The starting design is a 75-residue minibinder that rests its first and third helices and its C-terminal tail against OsmF, a putative osmoprotectant uptake system substrate-binding protein from Pseudomonadota.

Target sequence: MKRSLIGLTVLTTASLLTLTAAQASGPVVVSSKIDTEGSVLGQLIIQRLEQAGIEVEDRLQLGGTSIVRSALKAGEIDLYPEYTGNGAFFFDMADSDVWNDAGEAYATVRDLDAEEGLVWLMPADANNTWAMSVRGDLAREHGLATLEDLTDYLAEGGEFKFAASAEFVESEQALPAFQQAYGFELSSDQLLVLSGGNTAATMRAAAQQTSGVNAAMTYGTDGGLGALDLVVLEDTLGVQPVYQPAPVVREAVLEAHPEIESLLATVFQALDLETLQRLNGQVAVDGLDPRRVAEDFLADLPE

Starting binder sequence: MSIYKKMYKILIELAKEIVDKNDEEIEELAEEVKKILKELAEKSGDIEKYKFFEKLVEDAVEEQLVVRKHGIQVR

Backbone model:
Amino acid sequence: MKRSLIGLTVLTTASLLTLTAAQASGPVVVSSKIDTEGSVLGQLIIQRLEQAGIEVEDRLQLGGTSIVRSALKAGEIDLYPEYTGNGAFFFDMADSDVWNDAGEAYATVRDLDAEEGLVWLMPADANNTWAMSVRGDLAREHGLATLEDLTDYLAEGGEFKFAASAEFVESEQALPAFQQAYGFELSSDQLLVLSGGNTAATMRAAAQQTSGVNAAMTYGTDGGLGALDLVVLEDTLGVQPVYQPAPVVREAVLEAHPEIESLLATVFQALDLETLQRLNGQVAVDGLDPRRVAEDFLADLPE
Amino acid sequence: MSIYKKMYKILIELAKEIVDKNDEEIEELAEEVKKILKELAEKSGDIEKYKFFEKLVEDAVEEQLVVRKHGIQVR
């Protein structure tokens, strides 16, 4: 019989329970759409936030509109550039004309998305919508700046041949809508209808004067416009919906980083039509890295 | 490459491929892609991620079908 009591050493771990307040935040996850403009806008956002000391995770060029939007709504990404007129698609409002005015389009999608915990920040002035563009030499020779000018030019018997997709020619919201609003009609002899529907082909046809083409279906911010000396004719009547890019951020992320709003406003307020065309052209036409394009732009940004 | 980066790459390829396909071909391709994503999610041990990626496939298909039906822009 021997009971050996070895003393209970009570290790009072007076652990300093450093209540590490869970640092709100990992990095801000920035994404974009897959296209050239998505890479440009996404890099501008990333680099502007990083300059301000905000940690960022790069998930640029994630996919098409629905993929990137669904990722935002699920919290898989925190911020990406989106277009105001896509509100018509998101909210099944394609029949509404609110999308045809820049201010109404922005206010509508902003207010609807606020109910979803998504915050729309300052939009760029650049409008990435369907456009009719003409060769620069034609525009300068005849003073063409607007679709009204085109109507006058056509009424005077001006030579005009327009390269477009079948979709643009046939969709009631595209060429027919422009013709009705501005009071012109293109004959079949004035059209070169291209299969495949991309604006690289229509712009090339105008630049090369293929089959006498001197005008092209484009998007307002197409990077080839500057490089190929093509001029967007202004849609003064607002026939097309307005697609101005704006940063869209999850409300919780903006609450954690309220400075994001003013930081990105300094960038997006500088993105007029010609500026965004040029940046897109540096990537799409000149083959430059969008990271470098964004870096150079931000370094030269006027104060 | 992380399993999630691989899943997003597959979605990018789906989005590129459906542009030129008819509605029946799009639906068939979407089902093939969902099967691949399910296998990847099971390998990762995170089946909840499959539910998210399944939704992304369906959203991409729906976008293409709605654009065709209504002749609208989606930028």

From the binder's first helix, Tyr8, Leu11 and Ile12 cover a hydrophobic patch formed by target Ile34, Leu62 and Ile67. The third helix runs past target Ser66, Ile67 and Ser70 to Phe89, and the tail reaches target Tyr83, Trp130, Tyr219 and Tyr243. All structures and binding changes here are computed, with nothing measured in a laboratory.

Q: Do lysine 49 to methionine, glutamate 63 to glutamine and glycine 71 to isoleucine strengthen the binder's hold on the target?

A: No, predicted binding gets weaker. In the starting design, Glu63 hydrogen-bonds to target Ser66, the Gly71 backbone bonds to target Ser171, and Lys49 has no lasting contact. The variant cannot be placed reliably on the target, so its contacts offer no explanation. The starting sequence remains the working design.

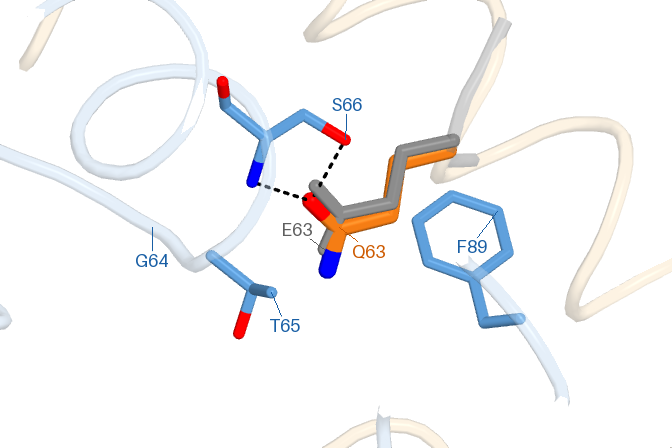
Glutamate 63 to glutamine near target Gly64, Thr65, Ser66 and Phe89, with the old side chain gray, the new one orange and target residues blue. Here and below, any dashes link polar atoms that lie close in one sampled model; the text counts only contacts that most of the models share.

Q: Does the arginine 75 to lysine variant lose or gain affinity?

A: Neither, by prediction. This last tail residue gives up its hydrogen bonds to target Asn128, but keeps its backbone bonds to target Lys33, Thr65 and Asn86 and still lies against the tyrosines. Arg75 stays.

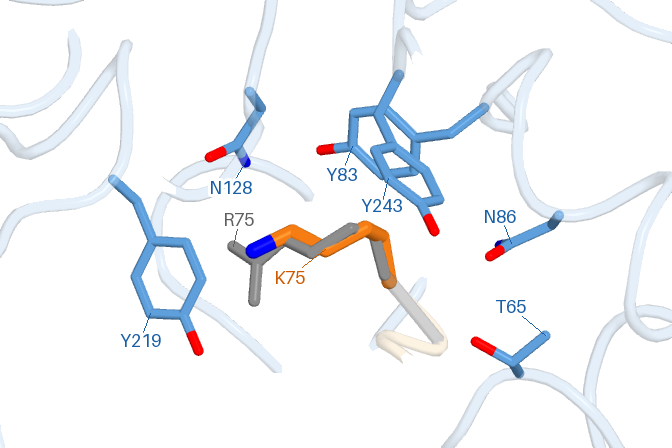
Arginine 75 to lysine among target Tyr83, Asn128, Tyr219 and Tyr243.

Q: Does alanine 15 to glutamate improve or worsen binding?

A: It improves predicted binding greatly. Ala15, in the first helix, has no stable contact, whereas Glu15 hydrogen-bonds to the backbone of target Gly64 and leans on target Ile67. Its length probably lets the carboxylate reach the backbone while its carbon stem covers the hydrophobic neighbour. Glu15 enters the working design.

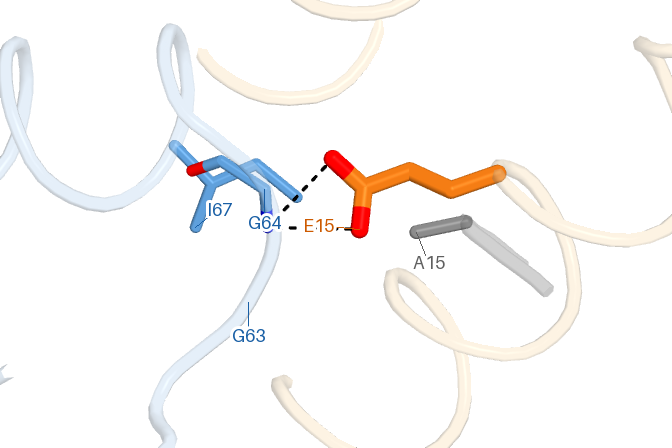
Alanine 15 to glutamate beside target Gly63, Gly64 and Ile67.

Q: Say we introduce leucine 56 to valine and alanine 60 to valine. Gain, loss or no real change?

A: A predicted gain, and both are kept. In the third helix, Val56 meets target Ile67 as leucine does, while Val60 only grazes target Ser66 and Ile67, where alanine sits against Ile67. Elsewhere, the binder's Asp59 backbone gains a bond to target Ser66, His70 reaches target Ala94, and Ile12 shifts from target Leu62 to Gly63, although Glu63 loses its packing against target Ser66. The pair may help by reseating the helices.

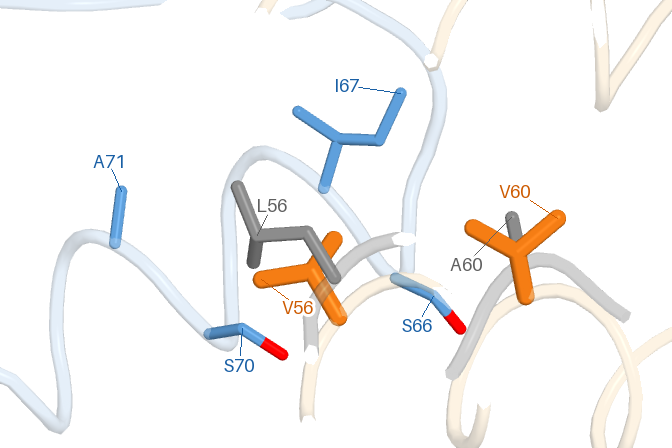
Leucine 56 to valine and alanine 60 to valine along target Ser66, Ile67, Ser70 and Ala71.

Q: Does the glutamate 48 to aspartate variant retain less affinity than the working design?

A: No, its computed affinity is about the same. Neither side chain engages the target from this third-helix position, and Glu48 stays.

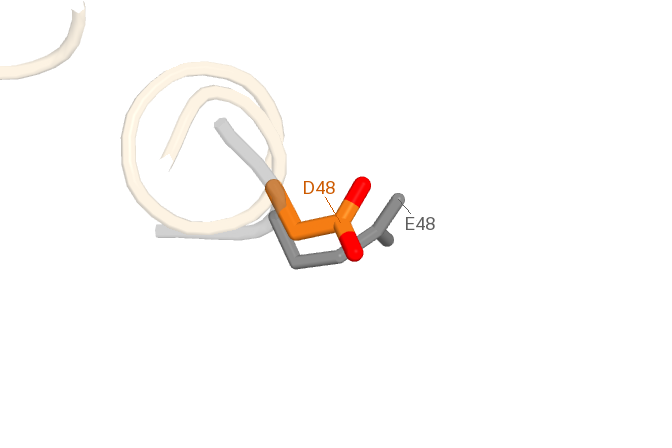
Glutamate 48 to aspartate, with no target residue close enough to draw.

Q: Do tyrosine 4 to leucine, leucine 11 to methionine and histidine 70 to lysine strengthen the hold?

A: No, modelled binding stays roughly where it is. Leu4 brushes target Arg59 and Glu76, which Tyr4 does not engage, and Met11 takes over leucine's contact with target Ile67. Lys70 trades contact with target Ala94 for a salt bridge to Asp92. None is kept.

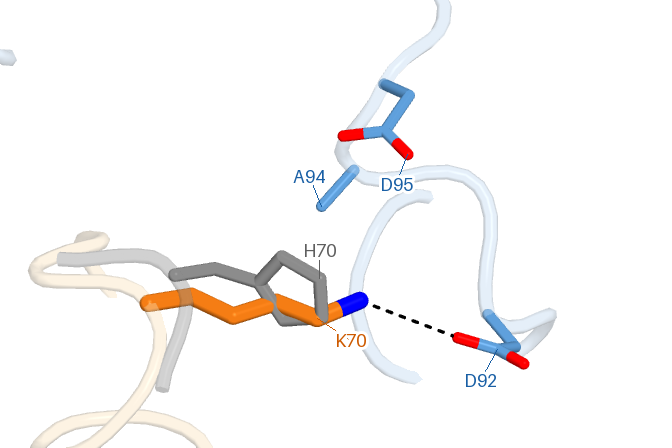
Histidine 70 to lysine near target Asp92, Ala94 and Asp95.

Q: Does the variant with leucine 11 to isoleucine, phenylalanine 52 to tyrosine and glutamate 63 to arginine lose or gain affinity?

A: It loses a great deal of predicted affinity and is set aside. Ile11 still meets target Ile67, though binder Glu15 no longer does. Tyr52 keeps target Ala74 and Glu76 but loses Ser70 and Ala71. Arg63 lies against target Ser66 and Phe89 without glutamate's hydrogen bonds to the serine. Arginine cannot replace a carboxylate as an acceptor, which may matter, but no substitution is tested alone.

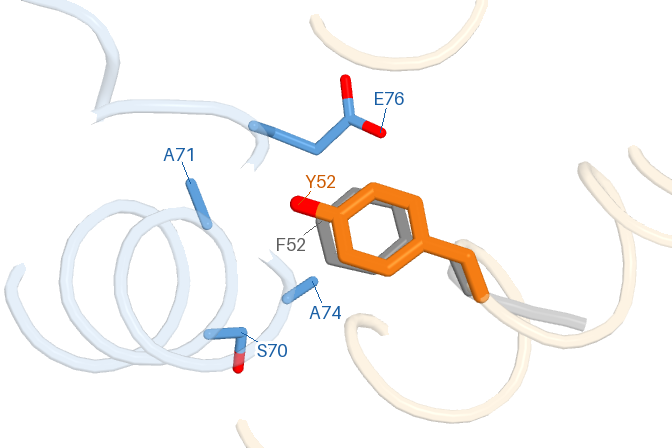
Phenylalanine 52 to tyrosine beside target Ser70, Ala71, Ala74 and Glu76.

Q: Do tyrosine 4 to aspartate, aspartate 59 to methionine and glutamate 62 to lysine improve or worsen binding?

A: They improve it in the prediction. Met59 drops aspartate's hydrogen bond to target Ser70, keeps the backbone bond to Ser66 and settles against Phe89. Where Glu62 only skims that ring, Lys62 rests on it and forms a salt bridge with target Asp92. Covering the ring and complementing the acid plausibly outweigh placing Asp4 near the like charge of target Glu76. All three are carried forward.

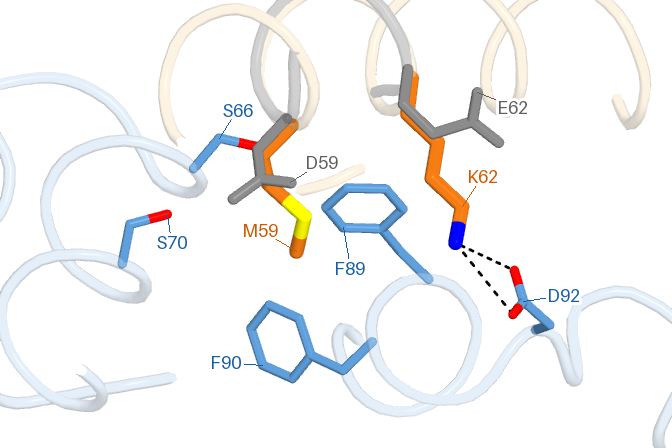
Aspartate 59 to methionine and glutamate 62 to lysine near target Ser66, Ser70, Phe89 and Asp92.

Q: Say we change arginine 75 to isoleucine. Gain, loss or no real change?

A: No real change is predicted. Ile75 loses the bonds to target Asn128 but preserves the backbone bonds and tyrosine contacts, suggesting that positive charge is dispensable here. Arg75 stays.

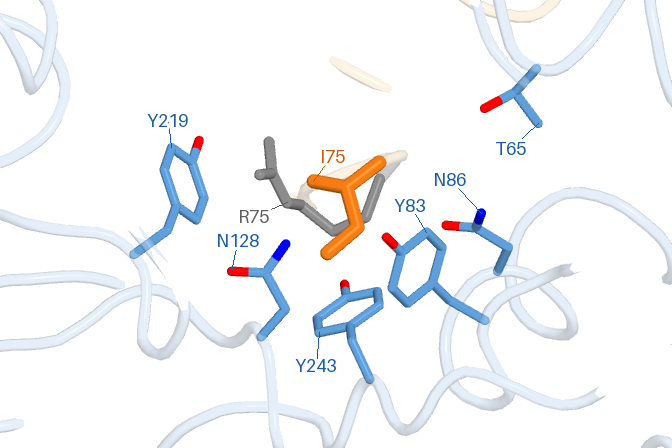
Arginine 75 to isoleucine among target Tyr83, Asn128, Tyr219 and Tyr243.

Q: With histidine 70 to lysine alone, does the binder retain less affinity?

A: No, its expected affinity is much the same. At the end of the third helix, Lys70 keeps the contact with target Ala94 and adds a salt bridge to target Asp95 and a backbone bond to target Gln173. The contacts do not explain why this brings no gain. His70 stays.

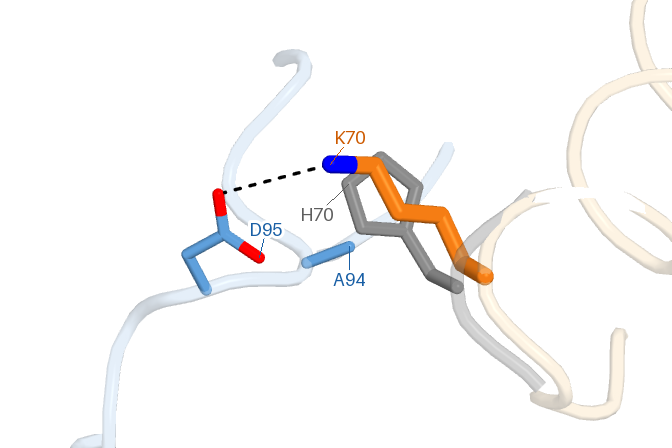
Histidine 70 to lysine beside target Ala94 and Asp95.

Q: Do histidine 70 to threonine and arginine 75 to methionine strengthen the hold?

A: No, predicted binding stays about level. Thr70 still touches target Ala94, and Met75 keeps the backbone bonds and tyrosine contacts while resting against target Asn128 instead of bonding to it. Binder Ile72 picks up target Ala88 and Phe89. Neither substitution is kept.

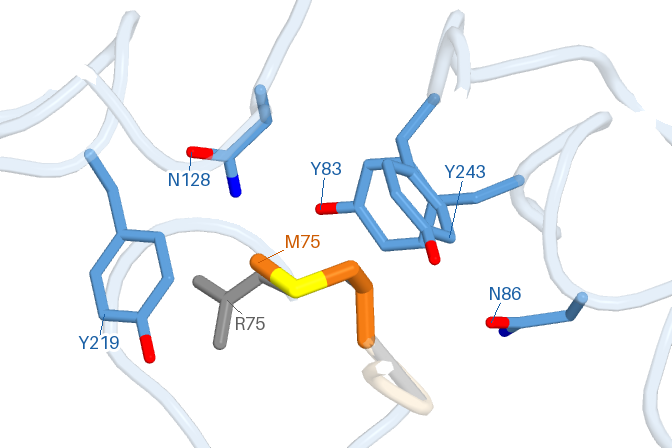
Arginine 75 to methionine among target Tyr83, Asn128, Tyr219 and Tyr243.

Q: Does the variant with methionine 59 to tryptophan, valine 60 to histidine and glutamine 73 to valine lose or gain affinity?

A: It loses predicted affinity sharply. Trp59 leaves target Ser66 and Phe89 for Arg69 and Ser70. His60 hydrogen-bonds to target Ser66, but binder Glu63 loses its bond to that serine's backbone, and Lys62 comes off target Phe89. In the tail, Val73 lacks glutamine's bond to target Tyr219 and its packing against Tyr243. Added bulk may displace the helix while valine underfills the aromatic site. The working design is unchanged.

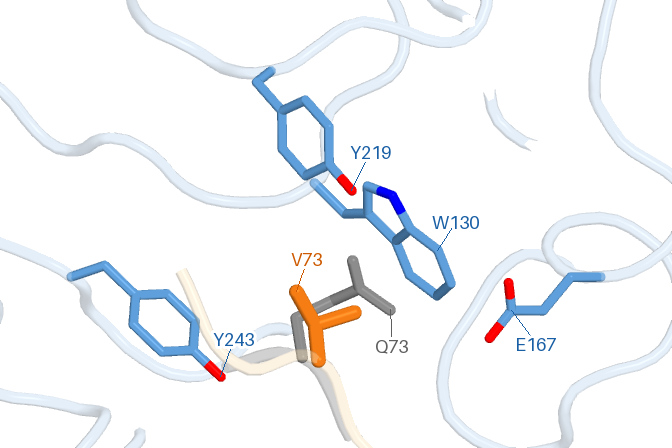
Glutamine 73 to valine near target Trp130, Glu167, Tyr219 and Tyr243.

Q: Do glutamate 15 to leucine, lysine 62 to leucine and glutamine 73 to methionine improve or worsen binding?

A: They worsen modelled binding greatly and are discarded. Each keeps its packing but loses a polar link: Leu15 to target Gly64, Leu62 to target Asp92, and Met73 to target Tyr219. Hydrophobic contact alone seems a poor replacement, though the share of each is unknown.

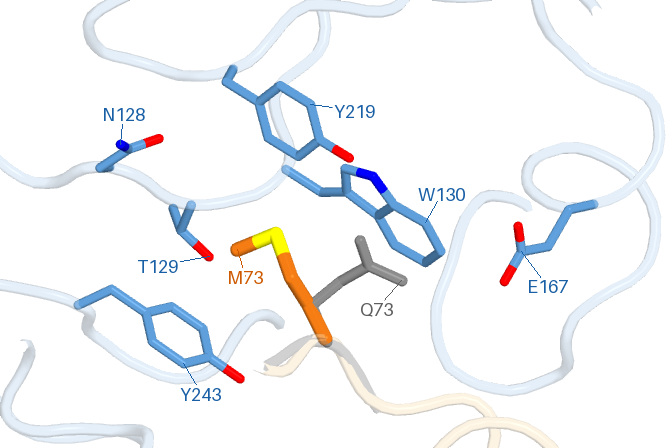
Glutamine 73 to methionine near target Thr129, Trp130, Tyr219 and Tyr243.

Q: Say we change histidine 70 to methionine. Gain, loss or no real change?

A: No real change in computed binding. Methionine touches target Ala94 just as histidine does, and His70 stays.

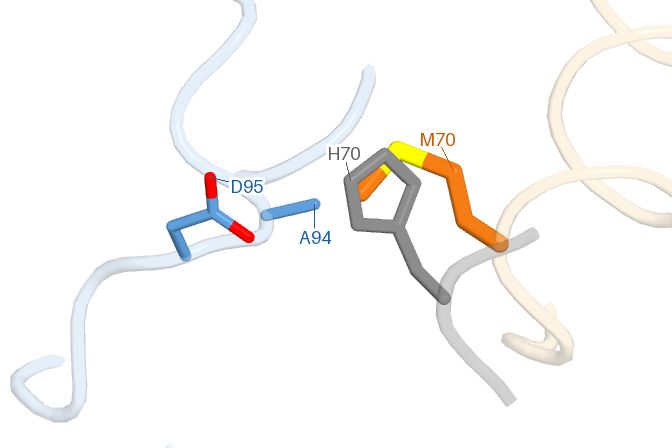
Histidine 70 to methionine beside target Ala94 and Asp95.

Q: Does the variant with valine 66 to isoleucine, histidine 70 to arginine and valine 74 to lysine retain less affinity?

A: Yes, it is predicted to retain less. Ile66 stays on target Phe89, and Arg70 keeps target Ala94 while pairing with Asp95. Lys74, however, loses valine's contacts with target Thr65 and Phe89. Binder Lys62 also loses its salt bridge, although Tyr8 gains a bond to target Glu76. Since position 70 tolerates other changes, a charge at the largely nonpolar seat of Val74 is a plausible cause. None is kept.

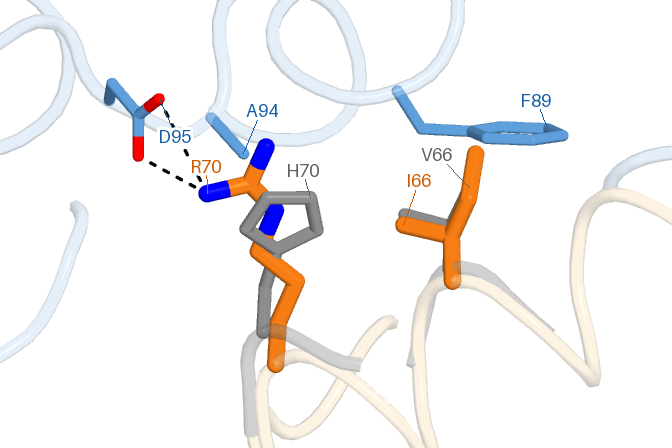
Histidine 70 to arginine and valine 66 to isoleucine near target Phe89, Ala94 and Asp95.

The best design overall carries Asp4, Glu15, Val56, Met59, Val60 and Lys62. It is predicted to bind far better than the start, with a confidently modelled interface.

Final sequence: MSIDKKMYKILIELEKEIVDKNDEEIEELAEEVKKILKELAEKSGDIEKYKFFEKVVEMVVKEQLVVRKHGIQVR

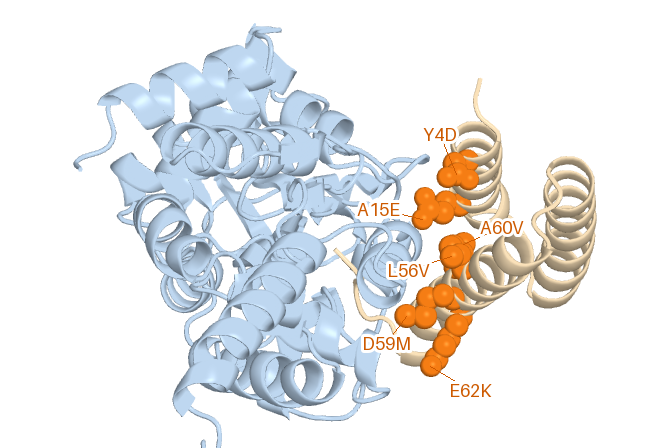
The final complex, with the target pale blue, the binder pale orange and side chains that differ from the start as orange spheres.

The predictions favor a hydrophobic face secured by well-placed polar groups. Binder Tyr8, Leu11, Ile12 and Val56 cover the patch around target Ile67, with Phe52 over target Ala71 and Ala74. Binder Glu15, reaching the target Gly64 backbone, is the only gain traced to a single substitution. Combined variants suggest keeping nonpolar side chains at binder positions 59, 66 and 74 around target Phe89, Lys62 facing target Asp92, Glu63 bonded to target Ser66, and Gln73 among the target's aromatic rings.

Binder positions 70 and 75 tolerate varied side chains, with 75 keeping its backbone bonds throughout. The predictions disfavor combinations that strip the polar links from binder positions 15, 62, 63 and 73, crowd 59 and 60 with rings, or put a charge at 74.